The target was a nuclease, with this sequence: MTEAKYQSELIKKLRLLFPDCVILKNDPGYLQGVPDLVIFNGDRYAFLEVKASETSPTRPNQVYYVELFNKMSFADFIHPSNEEEVLSALRRALCGI

The starting binder was a 125-residue nanobody: QVQLVESGGGSVQAGGSLRLSCAASGQTSSIKAMGWFRQAPGKEREGVAALRIRYGSTYYADSVKGRFTVSLDNAKNTVYLQMNSLKPEDTALYYCAAPVVYGGRLLSQDNYDYWGQGTQVTVSA

Here is the predicted structure of the unmutated complex.
């Protein structure tokens, strides 16, 4: 599955899991390396960097922003093989549970 | 279930150093992050330092940045807090903690579920 197709399917799943959420795709042209997605759910938010697989490379500026945003809320790399774990953590961040 | 036990606390003069240890036991393979917190008498417990295991990323409160270092020994399931250039305001009961589910904001105690009993650090002027 391509990264773009995986991201599209993930967005559909996020809308089902968080029916009232707002999902934005971040523009890499301004701040390079920011996570692909920001998800707002009420007054809570989180960031996801989408990868096609667990072996997909992570760039240093992507790691920098994931670490920065983890100080503020939740951010992670997400791919098919860690999706269940990451979505569990995302629910904690977006719903406070 | 995870159990956490802190050790290495004690009394030291200002400018000195201490190393705290947090030994984890039980279902430790599920632990994705570890944090150090401290509470001085009459104050709220505050985040001091944390480590995300997956990337080895470390996080520090501004008040300890450059003086404290968190590290992990995977073989011993032990997290360390090296505290250098200690100040009287570092005097507190120090706790280690681990979350059930990694949820970001690693210096916020609300994201941690397993807690140790604490080890006292006292820094004399």
């Amino acid at each position: 599955m391509t990264e773009a197709k995986y991201q599209s399917e993930l967005i559909k799943k996020l809308r089902l899991l968080f029916p009232d959420c707002v999902i934005l795709k971040n523009d890499p042209g301004y701040l390079q390396g920011v996570p692909d997605l920001v998800i707002f759910n009420g007054d809570r938010y989180a960031f996801l960097e989408v990868k096609a697989s667990e072996t997909s490379p992570t760039r240093p500026n992507q790691v920098y922003y994931v670490e920065l945003f983890n100080k503020m809320s939740f951010a992670d790399f997400i791919h098919p093989s860690n999706e269940e774990e990451v979505l569990s953590a995302l629910r904690r961040a977006l719903c406070g549970i | 279930q995870v159990q956490l036990v802190e050790s290495g606390g004690g009394s030291v003069q200002a400018g000195g150093s201490l190393r705290l240890s947090c030994a984890a036991s039980g279902q430790t393979s599920s632990i994705k992050a570890m944090g150090w917190f401290r509470q001085a008498p009459g104050k709220e417990r505050e985040g001091v330092a944390a480590l995300r295991i997956r990337y080895g990323s470390t996080y520090y409160a501004d008040s300890v940045k450059g003086r404290f270092t968190v590290s992990l020994d995977n073989a011993k399931n032990t997290v360390y807090l090296q505290m250098n250039s200690l100040k009287p305001e570092d005097t507190a009961l120090y706790y280690c903690a681990a979350p059930v589910v990694y949820g970001g904001r690693l210096l916020s105690q609300d994201n941690y579920d397993y807690w140790g009993q604490g080890t006292q650090v006292t820094v004399s002027a």

The site on the target combined a helix carrying Val63, Glu67, Asn70, Lys71 and Met72, a loop and strand running from Ser73 to Phe77, and another helix carrying Glu85, Val86, Ala89 and Arg92. Residues are numbered sequentially along each chain, not by an antibody scheme. All structures and binding effects here came from computation rather than experiment.

Each step made one or more changes to the parent, meaning the best design up to that point. The first parent was the starting nanobody, which had no reliably predicted position on the target.

Step 1 paired Ser57→His in CDR2 with Gly104→Thr in CDR3, and the modelled interaction got weaker. Neither parent nor variant could be placed with confidence, so no contacts explained the loss. Both changes were dropped.

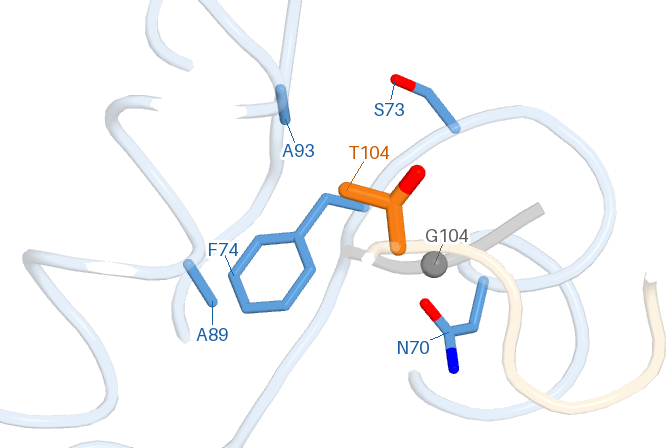
Gly104→Thr near target Asn70, Ser73 and Phe74, with the old side chain in gray, the new one in orange and target residues in blue. Dashes in these pictures mark polar contacts in a single prediction; only those that persist from model to model count as bonds in the text.

Step 2, Gln109→Pro in CDR3, left the modelled interaction about the same. Proline restricts a loop's backbone, but with the nanobody's placement still uncertain, no effect on the interface could be read. The parent stayed.

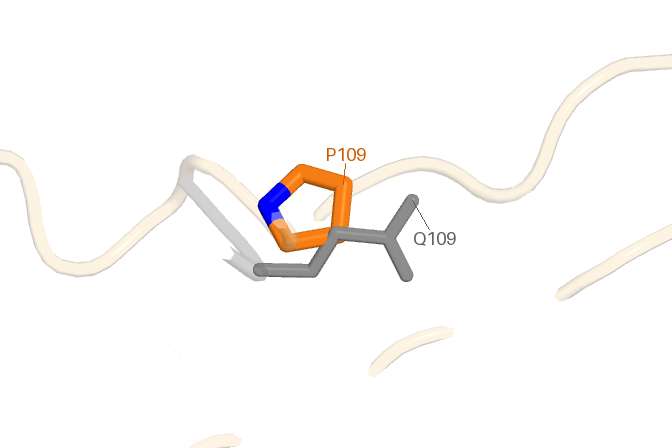
Gln109→Pro, with no target residue near enough to be drawn.

Step 3 combined Tyr55→Phe in CDR2 with Val100→Leu and Asn111→Tyr in CDR3, and the modelled interaction grew stronger. The nanobody now took up a defined position, with Phe55 against target Val63, Leu100 against target Glu85 and Tyr111 against target Phe74. Each change offered a more hydrophobic surface, which plausibly helped, though none could be credited alone. This design became the parent.

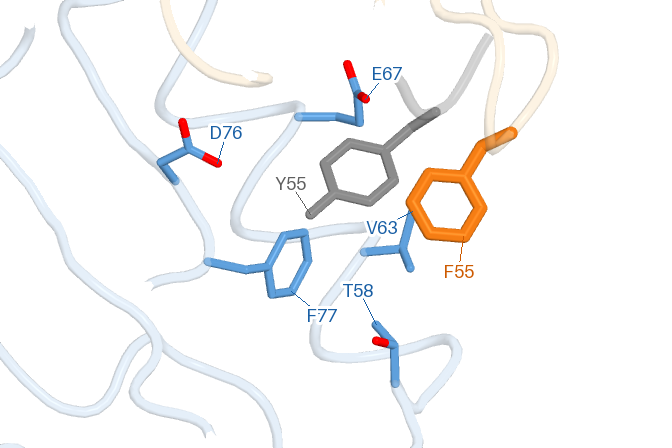
Tyr55→Phe beside target Val63, Glu67 and Phe77.

In step 4, Tyr102→Ser in CDR3 weakened the modelled interaction. The tyrosine had rested on target Val66, Asp76 and Phe77, with a hydrogen bond to Glu67 and a backbone hydrogen bond to Asp76. Serine was probably too small to fill that space. The variant lost its defined position and was set aside.

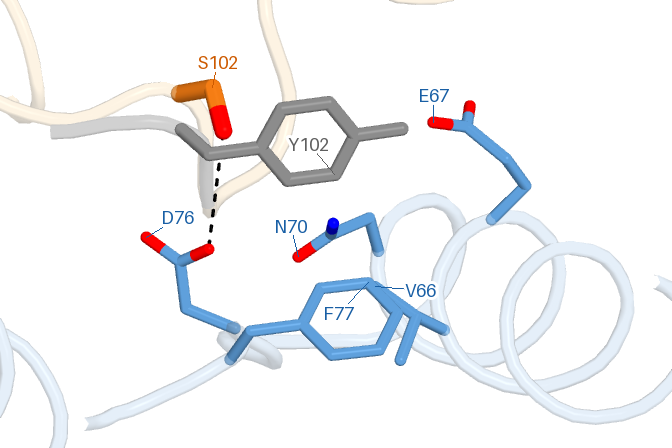
Tyr102→Ser among target Val66, Glu67, Asp76 and Phe77.

Arg105→Ser in CDR3, step 5, made the modelled interaction much weaker. The arginine had lain along target Lys71 and Met72, at the end of a helix. Its long side chain likely supplied contact that serine could not reach far enough to make. No dependable complex emerged, and Arg105 was retained.

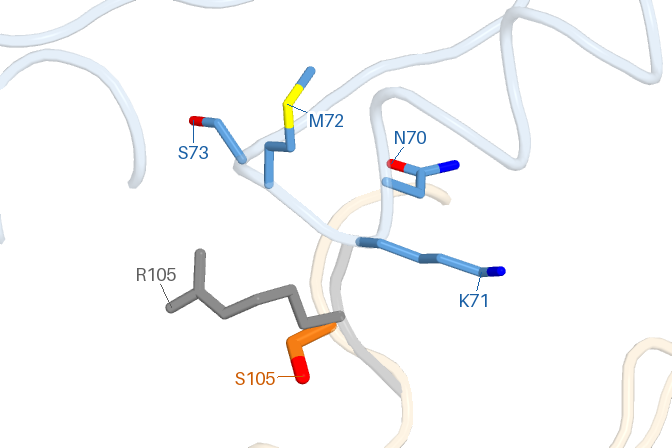
Arg105→Ser overlaid on the parent's pose, near target Lys71 and Met72.

Step 6 joined Tyr59→Gly in CDR2 to Tyr102→Phe, with little effect on the modelled interaction. Both tyrosines had hydrogen-bonded to target Glu67. Gly59 made no lasting contact, while Phe102 sat against target Val66, Glu67 and Phe77 and kept the backbone bond to Asp76. Elsewhere some packing was lost, and binder Arg105 gained a hydrogen bond to the backbone of target Met72. The two hydroxyls therefore seemed dispensable, but with no net gain the parent stayed.

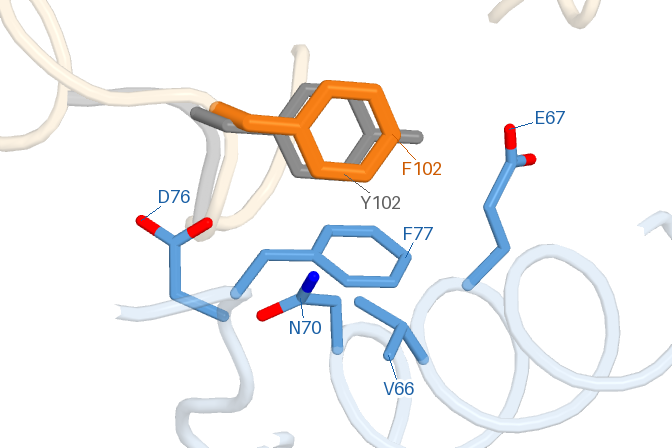
Tyr102→Phe beside target Val66, Glu67, Asp76 and Phe77.

With Phe55→Tyr and Tyr102→Ser in step 7, the modelled interaction became far weaker. The parent's Phe55 had touched target Val63 and its Tyr102 had bridged helix and strand, whereas the variant could not be placed reliably. The loss exceeded that from serine alone, suggesting that a hydroxyl at position 55 was also unwelcome. Neither change was kept.

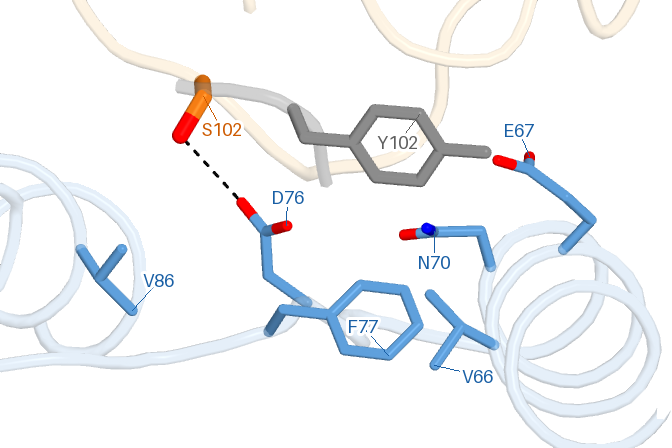
Tyr102→Ser with target Val66, Glu67, Asp76, Phe77 and Val86.

Step 8 brought Arg52→Lys and Phe55→Ile into CDR2, and the modelled interaction weakened sharply. Arg52 had formed a salt bridge with target Glu67 and leaned on Asn70. Lysine keeps the charge but has less reach and fewer hydrogen-bonding options, while isoleucine removes the ring next to target Val63. Either change, or both, could have left the placement uncertain, and the pair was discarded.

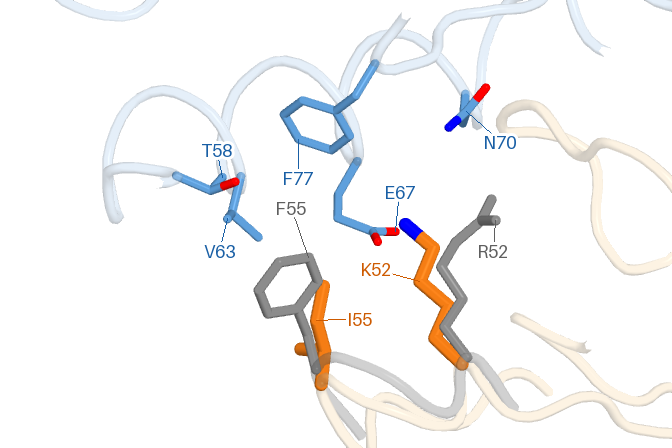
Arg52→Lys and Phe55→Ile overlaid on the parent's pose, near target Val63, Glu67 and Asn70.

Step 9 made three changes, Leu100→Tyr, Tyr102→Glu and Arg105→Glu, and gave a much weaker modelled interaction. All three original side chains had packed against the target, and the variant found no clear position. A glutamate at 102 would face target Glu67 and Asp76, so charge repulsion was a plausible contributor, though its share could not be separated. The parent was unchanged.

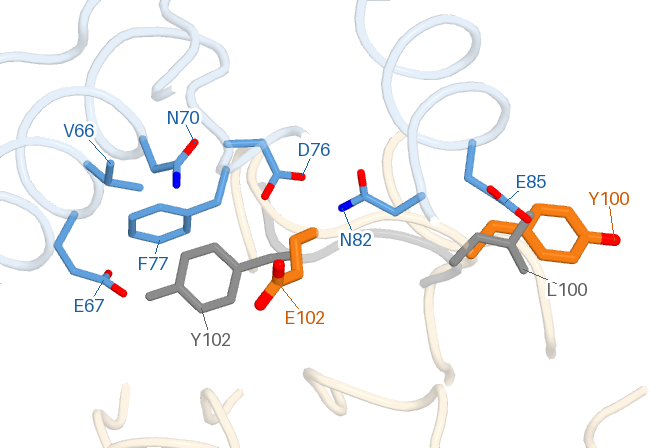
Tyr102→Glu and Leu100→Tyr overlaid on the parent's pose, near target Glu67, Asp76 and Glu85.

In step 10, Gly104→Asp greatly weakened the modelled interaction. The glycine had made a backbone hydrogen bond to target Asn70, and the variant had no trustworthy placement. Where a loop runs this close to its target, a side chain may not fit, or may disfavor a backbone shape that glycine allows. Gly104 stayed.

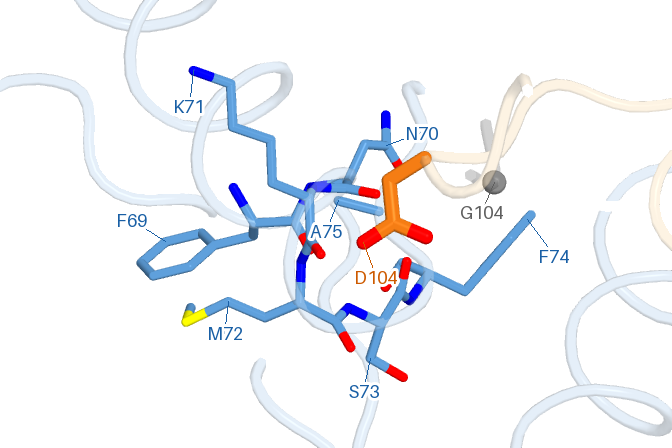
Gly104→Asp overlaid on the parent's pose, beside target Phe69 through Ala75.

Asp110→Asn in CDR3, step 11, strengthened the modelled interaction. The aspartate had only grazed target Arg92, whereas the asparagine formed a backbone hydrogen bond with it. Binder Tyr102 also gained packing against target Glu67, while binder Arg52 lost its contact with target Asn70. Removing a negative charge near an arginine might look costly, but there had been no salt bridge to lose, and the neutral amide perhaps let the loop settle better. Asn110 was carried forward.

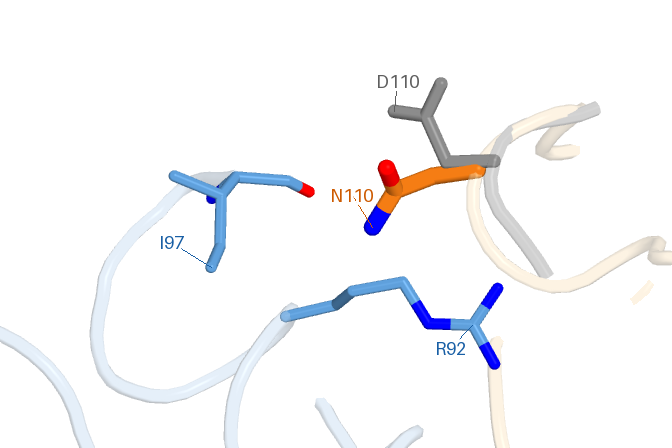
Asp110→Asn near target Arg92 and Ile97.

Step 12 combined Arg52→His with Pro99→Arg in CDR3, and the modelled interaction became far stronger. His52 still lay against target Glu67, with a hydrogen bond replacing the salt bridge. Neither residue at binder position 99 held a steady contact, so any effect there was presumably indirect, perhaps through loop shape.

The surrounding contacts shifted too. Binder Phe55 reached target Phe77, binder Ser57 hydrogen-bonded to target Glu67, and binder Tyr102 added a backbone bond to target Asn70. Tyr102 gave up its packing on target Val66 and its hydrogen bond to Glu67, and binder Val101 left target Phe74. The gain could not be divided between the two changes, and both entered the parent.

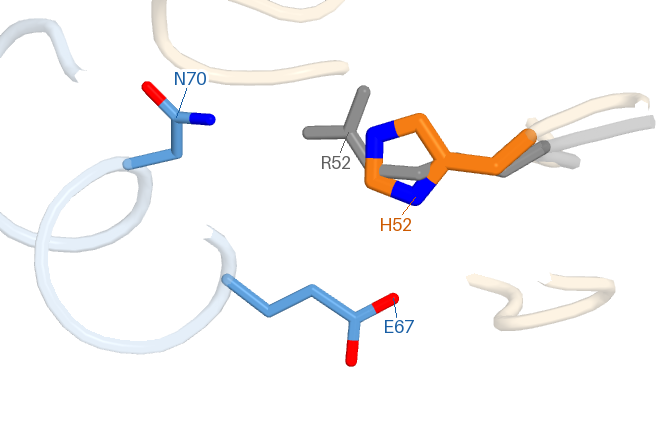
Arg52→His beside target Glu67 and Asn70.

After Phe55→Ile and Tyr102→Leu in step 13, the modelled interaction was essentially unchanged. Ile55 kept contact with target Val63 but not Phe77. Leu102 now touched that phenylalanine and preserved the backbone bonds to target Asn70 and Asp76. One side chain may have covered for the other, and in this setting neither position seemed to need a ring. The parent was retained.

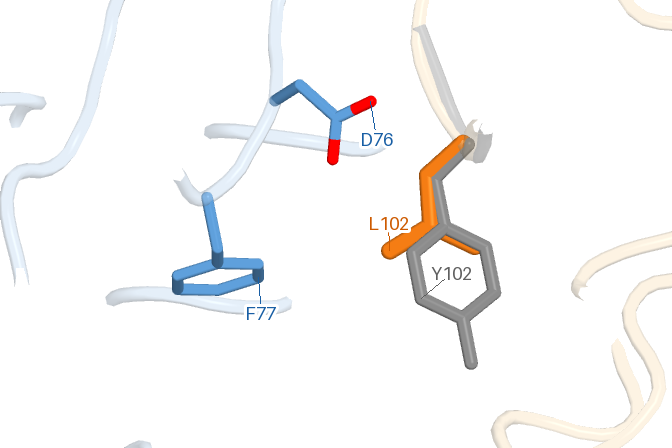
Tyr102→Leu beside target Asp76 and Phe77.

Step 14 introduced Ser57→Asp, Gly104→Ser and Asn110→Tyr, leaving the modelled interaction much weaker. The original residues had hydrogen-bonded to target Glu67, Asn70 and Arg92 respectively, and the variant had no well-defined position. Asp57 may have repelled target Glu67, and the loss of glycine echoed step 10, but neither cause was isolated. All three changes were dropped.

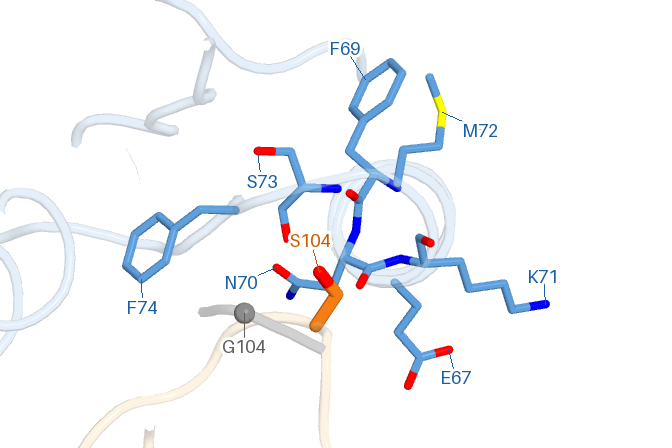
Gly104→Ser overlaid on the parent's pose, near target Asn70, Lys71 and Ser73.

Val101→Thr in CDR3, step 15, made no appreciable difference to the modelled interaction. Threonine has nearly the shape of valine and nestled against the same target residues, Glu85, Val86 and Ala89, although binder His52 lost its hydrogen bond to target Glu67. Shape appeared to matter more than polarity here. Valine stayed.

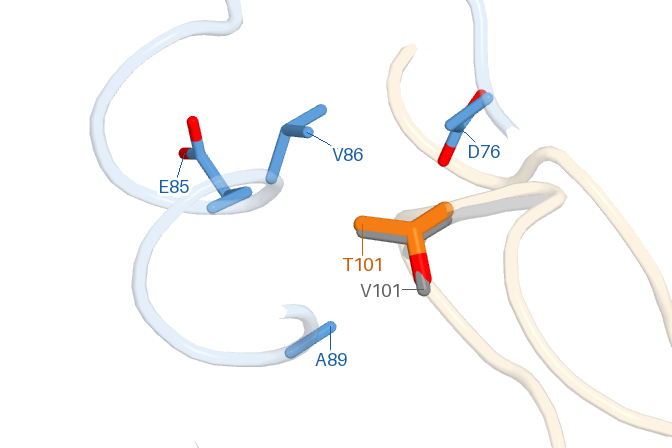
Val101→Thr among target Asp76, Glu85, Val86 and Ala89.

Step 16 grouped Phe55→Tyr, Gly104→Ser and Arg105→Ser, and the modelled interaction came out far weaker. In the parent, Phe55 had covered target Val63 and Phe77, Gly104 had bonded to target Asn70, and Arg105 had lain against target Lys71 and bonded to its backbone. The variant could not be positioned with confidence and was rejected. Arg105→Ser had been very damaging alone in an earlier parent, and the other changes may have added to the loss.

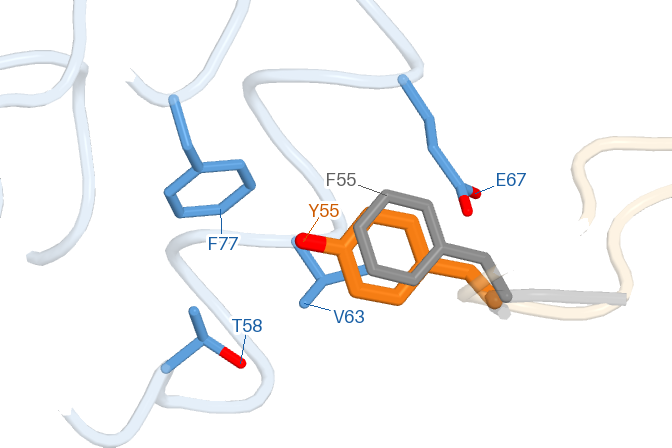
Phe55→Tyr near target Thr58, Val63, Glu67 and Phe77.

The best design was the one from step 12, carrying Arg52→His, Tyr55→Phe, Pro99→Arg, Val100→Leu, Asp110→Asn and Asn111→Tyr. Its modelled interaction was far stronger than that of the start, and its interface was predicted with moderate confidence.

Its sequence was: QVQLVESGGGSVQAGGSLRLSCAASGQTSSIKAMGWFRQAPGKEREGVAALHIRFGSTYYADSVKGRFTVSLDNAKNTVYLQMNSLKPEDTALYYCAARLVYGGRLLSQNYYDYWGQGTQVTVSA

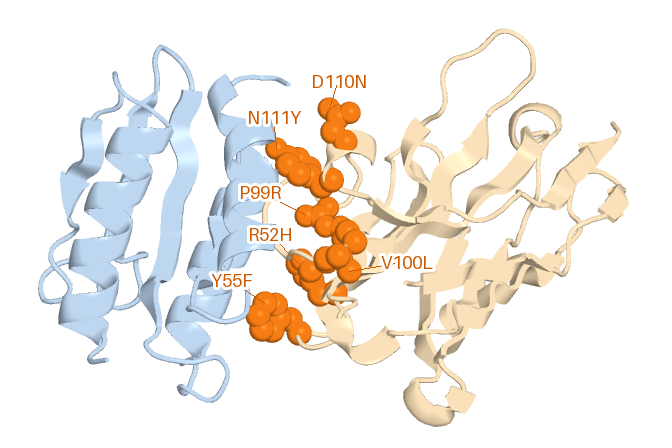
The whole final complex, with the target in pale blue, the binder in pale orange and side chains that differ from the start as orange spheres.

The predictions favored a binder that laid its CDR3 backbone close against this target, with residues 102 to 104 hydrogen-bonding to target Asn70 and Asp76. That stretch did best with a large hydrophobic side chain at 102 (tyrosine, or phenylalanine or leucine in the combinations tried), glycine at 104, and arginine at 105 beside target Lys71. Nearby, Leu100, a small branched residue at 101 and Tyr111 covered target Phe74, Glu85, Val86 and Ala89. Target Arg92 was met by a backbone bond from neutral Asn110 and a salt bridge from binder Asp113. In CDR2, the favored arrangement was a nonpolar residue at 55 over target Val63, with His52 and Ser57 hydrogen-bonding to target Glu67.

The clearest things to avoid, by these predictions, were serine at binder position 102 or 105 and aspartate at 104, where every variant lacking glycine fared worse. Tyrosine at 55 and acidic residues at 57, 102 or 105 also looked unfavorable, though that evidence came only from combined changes.